# Tuning an antibody Fv against a Lactobacillales helix-turn-helix protein

Target sequence: MTHSEGLKVLLSDDQLTIISEQLEELFTQGFNEVQAKRDMLNRYMNKKQTCLYLQISNNTLDKWIREEKLPVIRLNGSLRFDRIEIDKWLHQVAKIS

Starting antibody: VH: QVQLVQSGAEVKKPGASVKVSCKASGYTFTNYFTSWVRQAPGQGLEWMGVILPGGNADYAQKLQGRVTMTTDTSTSTAYMELRSLRSDDTAVYYCARAAPSEPAVWGQGTTVTVSS VL: DIQMTQSPSSLSASVGDRVTITCRASEDIIDFVSWYQQKPGKAPKLLIYAADKLDTGVPSRFSGSGSGTDFTLTISSLQPEDFATYYCQQLYSGGTFGQGTKLEIK

A model of the two together, with the target as the first chain:
Amino acid sequence: MTHSEGLKVLLSDDQLTIISEQLEELFTQGFNEVQAKRDMLNRYMNKKQTCLYLQISNNTLDKWIREEKLPVIRLNGSLRFDRIEIDKWLHQVAKIS
Amino acid sequence: QVQLVQSGAEVKKPGASVKVSCKASGYTFTNYFTSWVRQAPGQGLEWMGVILPGGNADYAQKLQGRVTMTTDTSTSTAYMELRSLRSDDTAVYYCARAAPSEPAVWGQGTTVTVSS
Amino acid sequence: DIQMTQSPSSLSASVGDRVTITCRASEDIIDFVSWYQQKPGKAPKLLIYAADKLDTGVPSRFSGSGSGTDFTLTISSLQPEDFATYYCQQLYSGGTFGQGTKLEIK
Repeated sequence: MTHSEGLKVLLSDDQLTIISEQLEELFTQGFNEVQAKRDMLNRYMNKKQTCLYLQISNNTLDKWIREEKLPVIRLNGSLRFDRIEIDKWLHQVAKIS
Repeated sequence: QVQLVQSGAEVKKPGASVKVSCKASGYTFTNYFTSWVRQAPGQGLEWMGVILPGGNADYAQKLQGRVTMTTDTSTSTAYMELRSLRSDDTAVYYCARAAPSEPAVWGQGTTVTVSS
Repeated sequence: DIQMTQSPSSLSASVGDRVTITCRASEDIIDFVSWYQQKPGKAPKLLIYAADKLDTGVPSRFSGSGSGTDFTLTISSLQPEDFATYYCQQLYSGGTFGQGTKLEIK
């Protein structure tokens, strides 16, 4: 039968520290890549999602588009709201009020 | 130069599927929506749907269940697949760069003919 | 679905004429209207967005107006190259087009 026992390797404390640091770096990089993909998927909201995000009615959203310059995407496609621009707009409105 | 180049003309039988490609160049593909519009011979424009950079799509209610829009970001290409083809799906199919920026840019169109 | 009713469906006019084409939305769409020109065998070309804003390079003889449910495209003095089919599109919910207006030489 083939050898089922693996090679036993003794590592110094310094070598264990290096391996641990390399593993932490790889985990952080993988986590950041997953977060970037998730942010791309959730960036452009539809009208319903925007109402939920802002906790407002459809009529209020329309009023803010018409009267408060809430940023909206309306060129050659479905109505969408860029969360990044909405957050900027929210910050500006909060400073004024 | 901003440009959308579509795949070539297709002839299909009823019940088949068609997948039209739309290759983008001259802009950051992942920053824009791509919409699909079709036009039957002698008829007006019909909006089919839009796909967002993150892969979400909105479809015209009439086509819901028969259409799938996808993207391949590594090749900057949008795809539209229409299934269970009927003779009234005979049309020119256009892709267009949509929101969030202006102006809109259109592909050259892809003729799809469905005949028995 | 929001429906866009475009009128007239066809129109005969002479070079130099003033032409008006209208679209009515089945519900309030604020200013989420675009206007397109299409010549035979060509992709549509954007003229007006957000009801009244000219796209880059569009001649100033084209203008758009309206808000809410009623929208108008106006060509102040027709040129030979303006004979084409014109479409409105609502961008409020989905992307429904009007049925088109064919503008022909008289």

The site spans the target's helices, strands and loops. Initially, the heavy chain meets target Tyr44, Ile73 and Arg80, the light chain meets Asp62, Ile65, Arg66 and Arg74, and both reach Leu75 and Asn76.

All structures and binding outcomes here are computed, not measured. Each variant is compared with the template, the best design so far. Numbering runs sequentially along each chain, and residues not marked heavy or light belong to the target.

## 1. Heavy 103, light 49

Hypothetically, would heavy p.Pro103Tyr + light p.Tyr49Ala make binding worse or better? Worse, the prediction says, with no reliable pose. Light framework Tyr49 rests against target Leu75, while heavy Pro103 has no stable contact. Losing that aromatic cover may matter, but either mutation could be responsible.

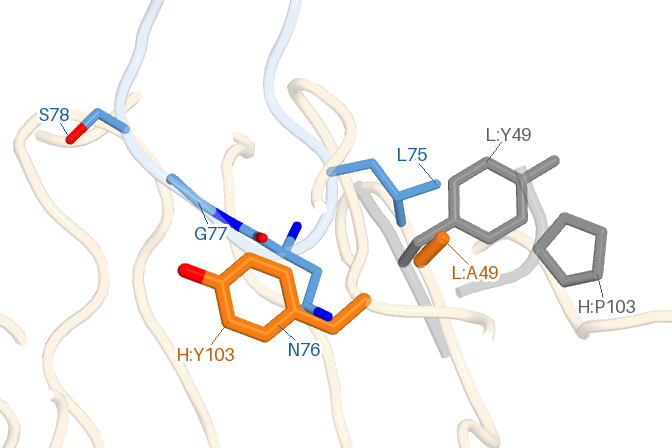
Heavy p.Pro103Tyr + light p.Tyr49Ala, overlaid on the template's pose near target Leu75 and Asn76, with old side chains gray, new ones orange and target residues blue. These views use one predicted model apiece and draw its polar contacts as dashes; only those that persist from model to model count as bonds in the text.

## 2. Heavy 33, light 28

Does heavy p.Phe33Leu + light p.Asp28Tyr weaken or strengthen binding? It weakens predicted binding and leaves the pose uncertain. In the template, heavy Phe33 lies against target Tyr44, Ile73 and Arg80, and light Asp28 pairs with Arg66. An aromatic face and a salt bridge disappear together.

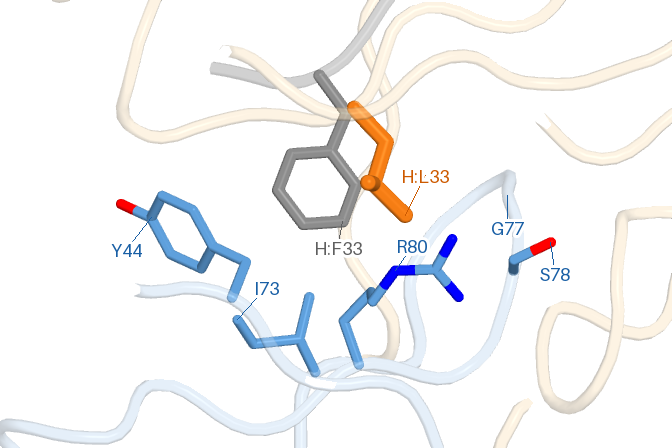
Heavy p.Phe33Leu, overlaid on the template's pose beside target Tyr44, Ile73 and Arg80.

## 3. Light 32

Would light p.Phe32Trp be a gain or a loss? Neither, as modelled, so the template stays. In CDR-L1, phenylalanine nestles among target Ile65, Val72, Arg74 and Leu79. Tryptophan, perhaps too large there, adopts a different pose, touching Pro71 and Ile73 and hydrogen-bonding to Glu85.

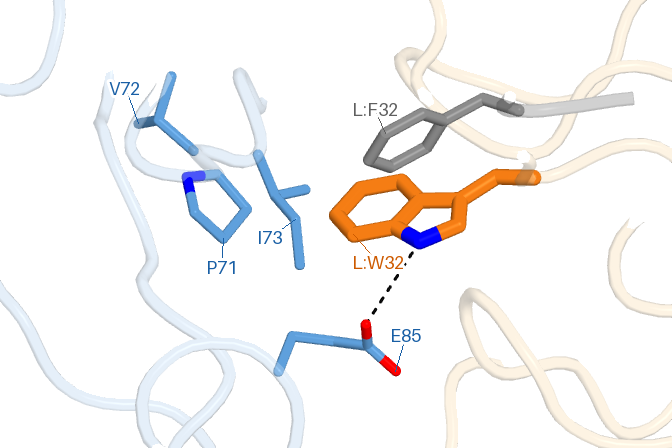
Light p.Phe32Trp near target Pro71, Ile73 and Glu85, with the template overlaid on the new pose.

## 4. Light 89

Should light p.Gln89Ser be avoided? Yes, predicted binding drops, and no dependable pose emerges. Light Gln89 in CDR-L3 only grazes target Asn76, so its contacts hardly explain the result.

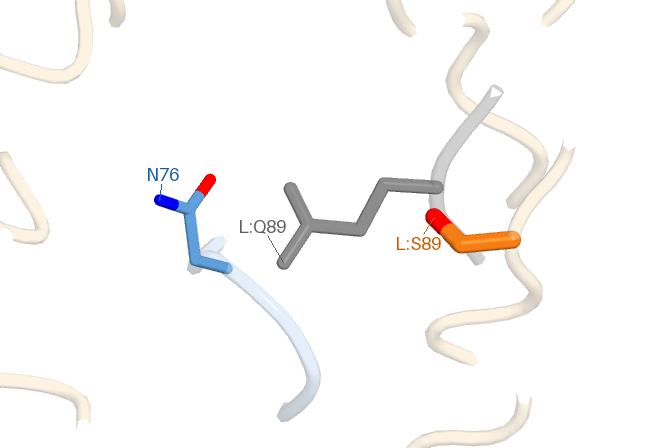
Light p.Gln89Ser beside target Asn76.

## 5. Heavy 56, light 91

Is heavy p.Asn56Asp + light p.Leu91Asp tolerated without loss of affinity? Yes, and predicted affinity improves greatly, making this the template. Heavy 56 goes from brushing target Leu41 to a salt bridge with Arg80. Light 91 trades packing along Arg74 to Gly77 for hydrogen bonds with the Gly77 and Ser78 backbone. Both suggest a taste for polar partners, though neither is tested alone.

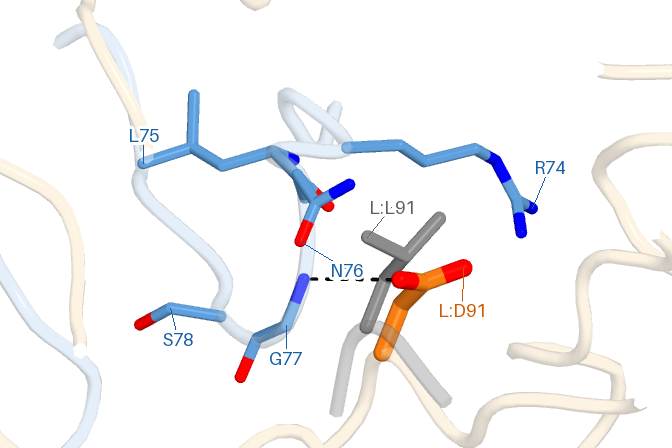
Light p.Leu91Asp against target Arg74 through Ser78.

## 6. Heavy 52 and 56, light 31 and 94

Is binding stronger or weaker with heavy p.Leu52Asn + p.Asp56Ala and light p.Asp31Glu + p.Gly94Ser? Stronger, by prediction, and all four carry forward. Heavy 52 replaces packing on target Arg80 with hydrogen bonds to it and the Tyr44 backbone. Light 94 keeps its backbone bond to Gly77. Heavy 56 and light 31 lose their salt bridges to Arg80 and Arg74, which therefore seem dispensable here.

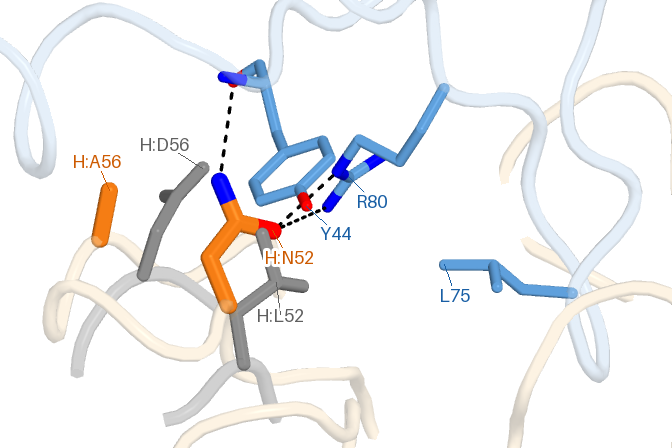
Heavy p.Leu52Asn + p.Asp56Ala near target Tyr44 and Arg80.

## 7. Heavy 33 and 52, light 92 and 95

Would heavy p.Phe33Leu + p.Asn52Tyr with light p.Tyr92Asp + p.Gly95Ser make binding worse or better? Far worse in the model, with no trustworthy pose. The template's light Tyr92 hydrogen-bonds to target Lys47, Asn58 and Asp62, and aspartate might repel Asp62. The heavy contacts around Tyr44 and light Gly95's backbone bond to Gly77 are also at stake.

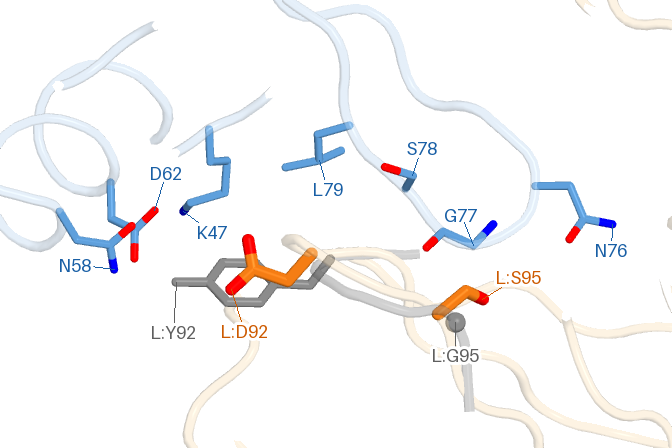
Light p.Tyr92Asp + p.Gly95Ser, overlaid on the template's pose near target Lys47, Asp62 and Gly77.

## 8. Heavy 35 and 53, light 34 and 93

Does heavy p.Ser35Pro + p.Pro53Leu with light p.Ser34Ala + p.Ser93Asn weaken or strengthen binding? It sharply weakens computed binding. Heavy 53 loses target Met40 and Tyr44, and neighboring heavy Asn52 loses its Tyr44 bond, possibly because proline shapes CDR-H2. Heavy 35 still touches Asn76, and both light positions remain peripheral.

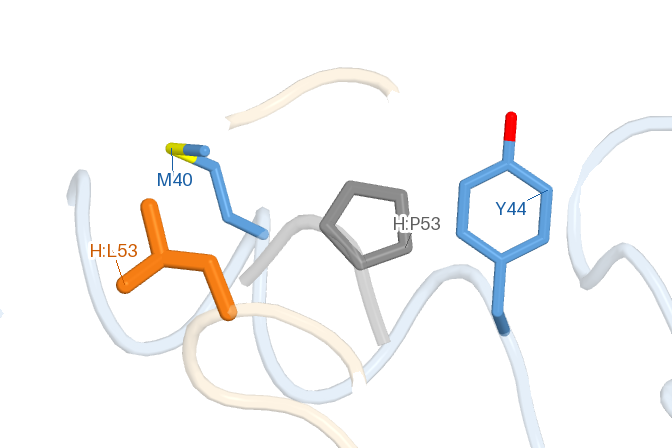
Heavy p.Pro53Leu near target Met40 and Tyr44.

## 9. Heavy 29

Would heavy p.Phe29Ser be a gain or a loss? A predicted gain, and it joins the template. Neither side chain steadily touches the target, so the effect is probably indirect. CDR-H1 may resettle: heavy Asn31 gains a hydrogen bond to target Tyr44 and heavy Phe33 regains Ile73, although light Asp91 loses a salt bridge to Arg74.

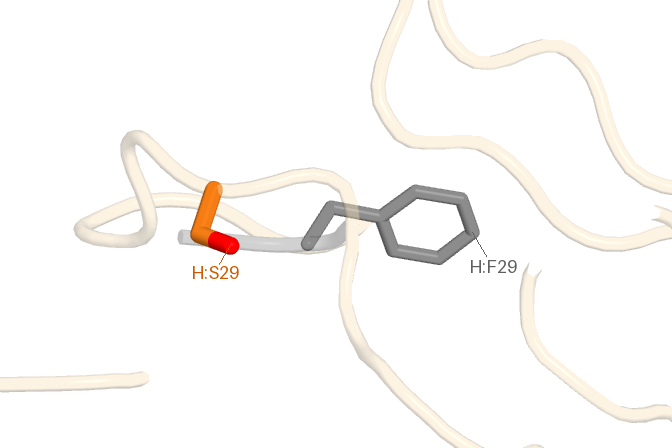
Heavy p.Phe29Ser, with the earlier template overlaid on the new pose and no target residue close enough to draw.

## 10. Light 91 and 92

Should light p.Asp91Gly + p.Tyr92Arg be avoided? Yes, modelled binding falls. Light 91 gives up its hydrogen bonds along target Gly77 to Leu79. Arginine at light 92 forms a salt bridge with Asp62 but sits near the like-charged Lys47, a mixed patch that neutral tyrosine may suit better.

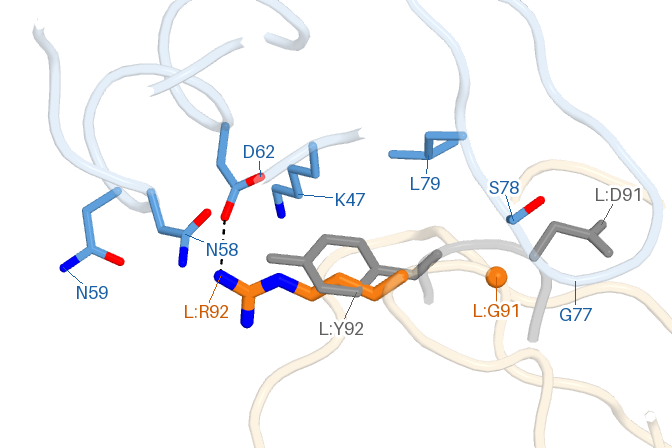
Light p.Asp91Gly + p.Tyr92Arg near target Lys47, Asp62 and Gly77 through Leu79.

## 11. Light 32

Is light p.Phe32Ile tolerated without loss of affinity? No, predicted affinity declines. Isoleucine keeps target Leu79 but loses Ile65, Val72 and Arg74. Since tryptophan holds level, albeit in another pose, this position seems to favor an aromatic ring.

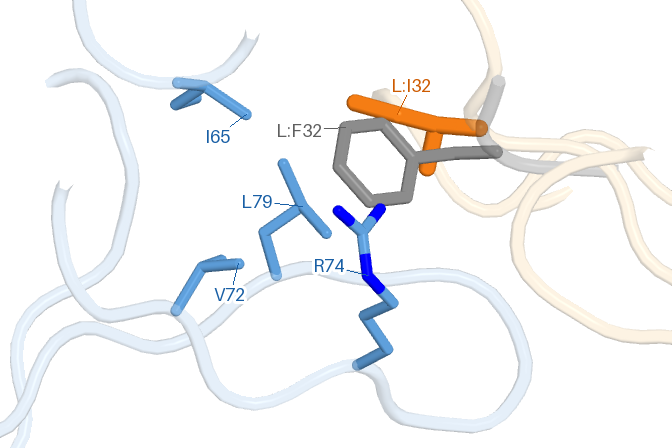
Light p.Phe32Ile among target Ile65, Val72, Arg74 and Leu79.

## 12. Heavy 31, 52, 56 and 58

Is binding stronger or weaker with heavy p.Asn31Leu + p.Asn52Tyr + p.Ala56Phe + p.Asp58His? Much weaker, as predicted, and the pose is unresolved. The two asparagines and the aspartate supply the template's polar bonds to target Tyr44, Asn46 and Arg80, while heavy Ala56 just skims Leu41. Bulkier replacements plausibly disrupt this network.

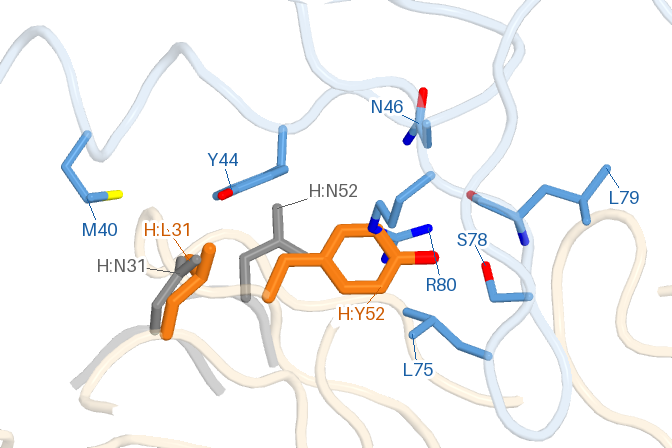
Heavy p.Asn31Leu + p.Asn52Tyr, overlaid on the template's pose near target Tyr44, Asn46 and Arg80.

## 13. Light 30

Would light p.Ile30Leu make binding worse or better? Neither, by computation, so isoleucine stays. Leucine retains target Asp62 and Ile65 while losing Arg66, suggesting that this helix surface accepts either aliphatic shape.

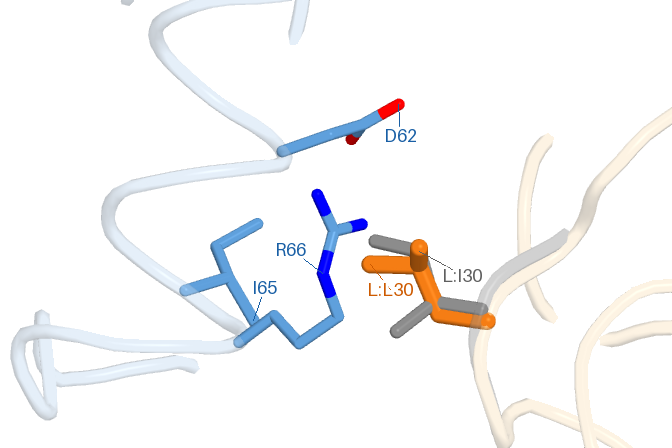
Light p.Ile30Leu beside target Asp62, Ile65 and Arg66.

## 14. Heavy 52, 99 and 101, light 91

Does heavy p.Asn52Leu + p.Ala99Ser + p.Ser101Asn with light p.Asp91Leu weaken or strengthen binding? It greatly weakens predicted binding, leaving no convincing pose. Both CDR-H3 positions lack stable contacts in the template. The restored leucines are likelier causes, as their side chains cannot hydrogen-bond to target Tyr44, Arg80 or Gly77.

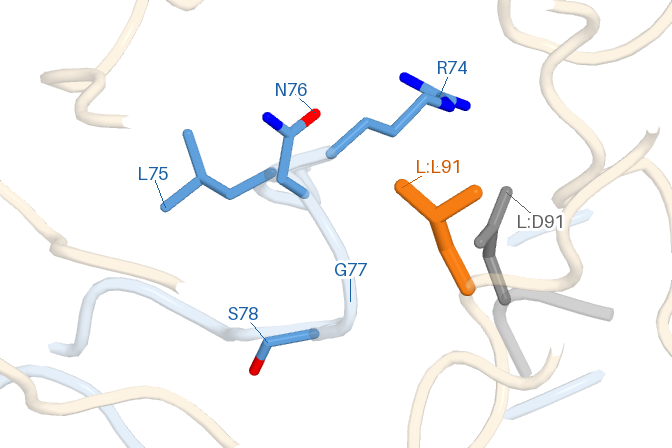
Light p.Asp91Leu beside target Arg74 through Ser78.

## 15. Heavy 31 and 33, light 31 and 90

Would heavy p.Asn31Phe + p.Phe33Val with light p.Glu31Ser + p.Gln90Leu be a gain or a loss? A large predicted loss. Heavy Phe31 takes over the packing of heavy 33, whose valine keeps only target Leu75. However, heavy 31 loses its Tyr44 hydrogen bond, and heavy Ser35 and Trp47 release Asn76, so relocating the ring apparently fails to compensate. Both light positions stay marginal.

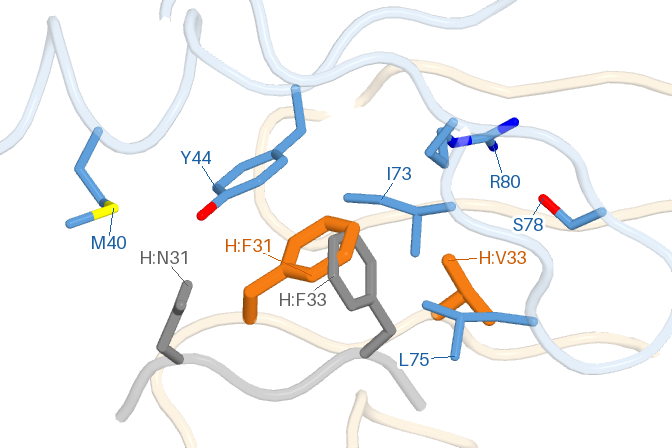
Heavy p.Asn31Phe + p.Phe33Val near target Tyr44, Ile73, Leu75 and Arg80.

## 16. Heavy 29, light 94

Should heavy p.Ser29Phe + light p.Ser94Gly be avoided? Yes, expected binding drops steeply. Heavy 29 still makes no steady contact, but heavy Asn31 loses its bond to target Tyr44, mirroring variant 9. Light 94 loses its backbone bond to Gly77. Glycine makes that bond in an earlier template, so serine may simply steady it.

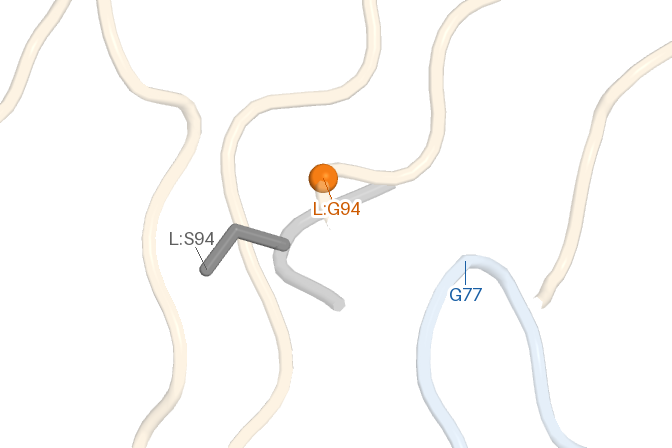
Light p.Ser94Gly beside target Gly77.

## What this target wants

Variant 9 is the best overall, with predicted binding far above the start and a moderately confident interface. It carries heavy p.Phe29Ser + p.Leu52Asn + p.Asn56Ala and light p.Asp31Glu + p.Leu91Asp + p.Gly94Ser.

Final antibody: VH: QVQLVQSGAEVKKPGASVKVSCKASGYTSTNYFTSWVRQAPGQGLEWMGVINPGGAADYAQKLQGRVTMTTDTSTSTAYMELRSLRSDDTAVYYCARAAPSEPAVWGQGTTVTVSS VL: DIQMTQSPSSLSASVGDRVTITCRASEDIIEFVSWYQQKPGKAPKLLIYAADKLDTGVPSRFSGSGSGTDFTLTISSLQPEDFATYYCQQDYSSGTFGQGTKLEIK

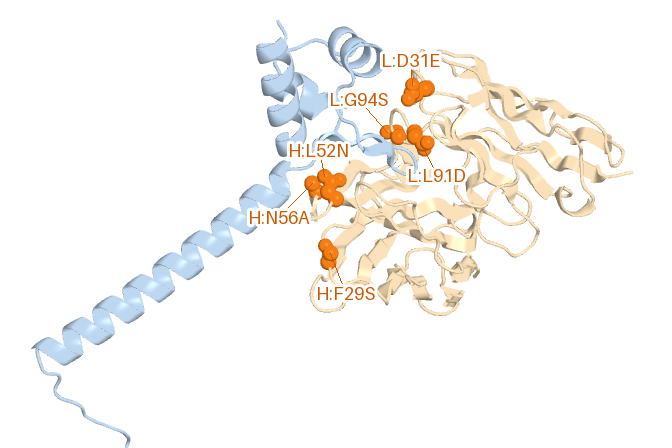
The final complex, with the target pale blue, the binder pale orange and side chains differing from the start as orange spheres.

The predictions favor hydrogen-bonding partners along target Asn76 to Leu79, supplied by light Gln89, Asp91, Ser94 and Gly95 and heavy Ser35 and Trp47. Around target Tyr44 and Arg80, they favor polar heavy Asn31, Asn52 and Asp58 beside heavy Phe33 and Pro53, with serine at heavy 29. On the other flank, they favor an aromatic at light 32, isoleucine or leucine at light 30, acidic light Asp28 facing Arg66, and light Tyr92 spanning Lys47 and Asp62.

They disfavor shortening light Gln89 to serine and swapping light Phe32 for isoleucine. Less certainly, because these mutations come in groups, they argue against shrinking heavy Phe33, charging light 92, or putting hydrophobic side chains at heavy 31, heavy 52 or light 91.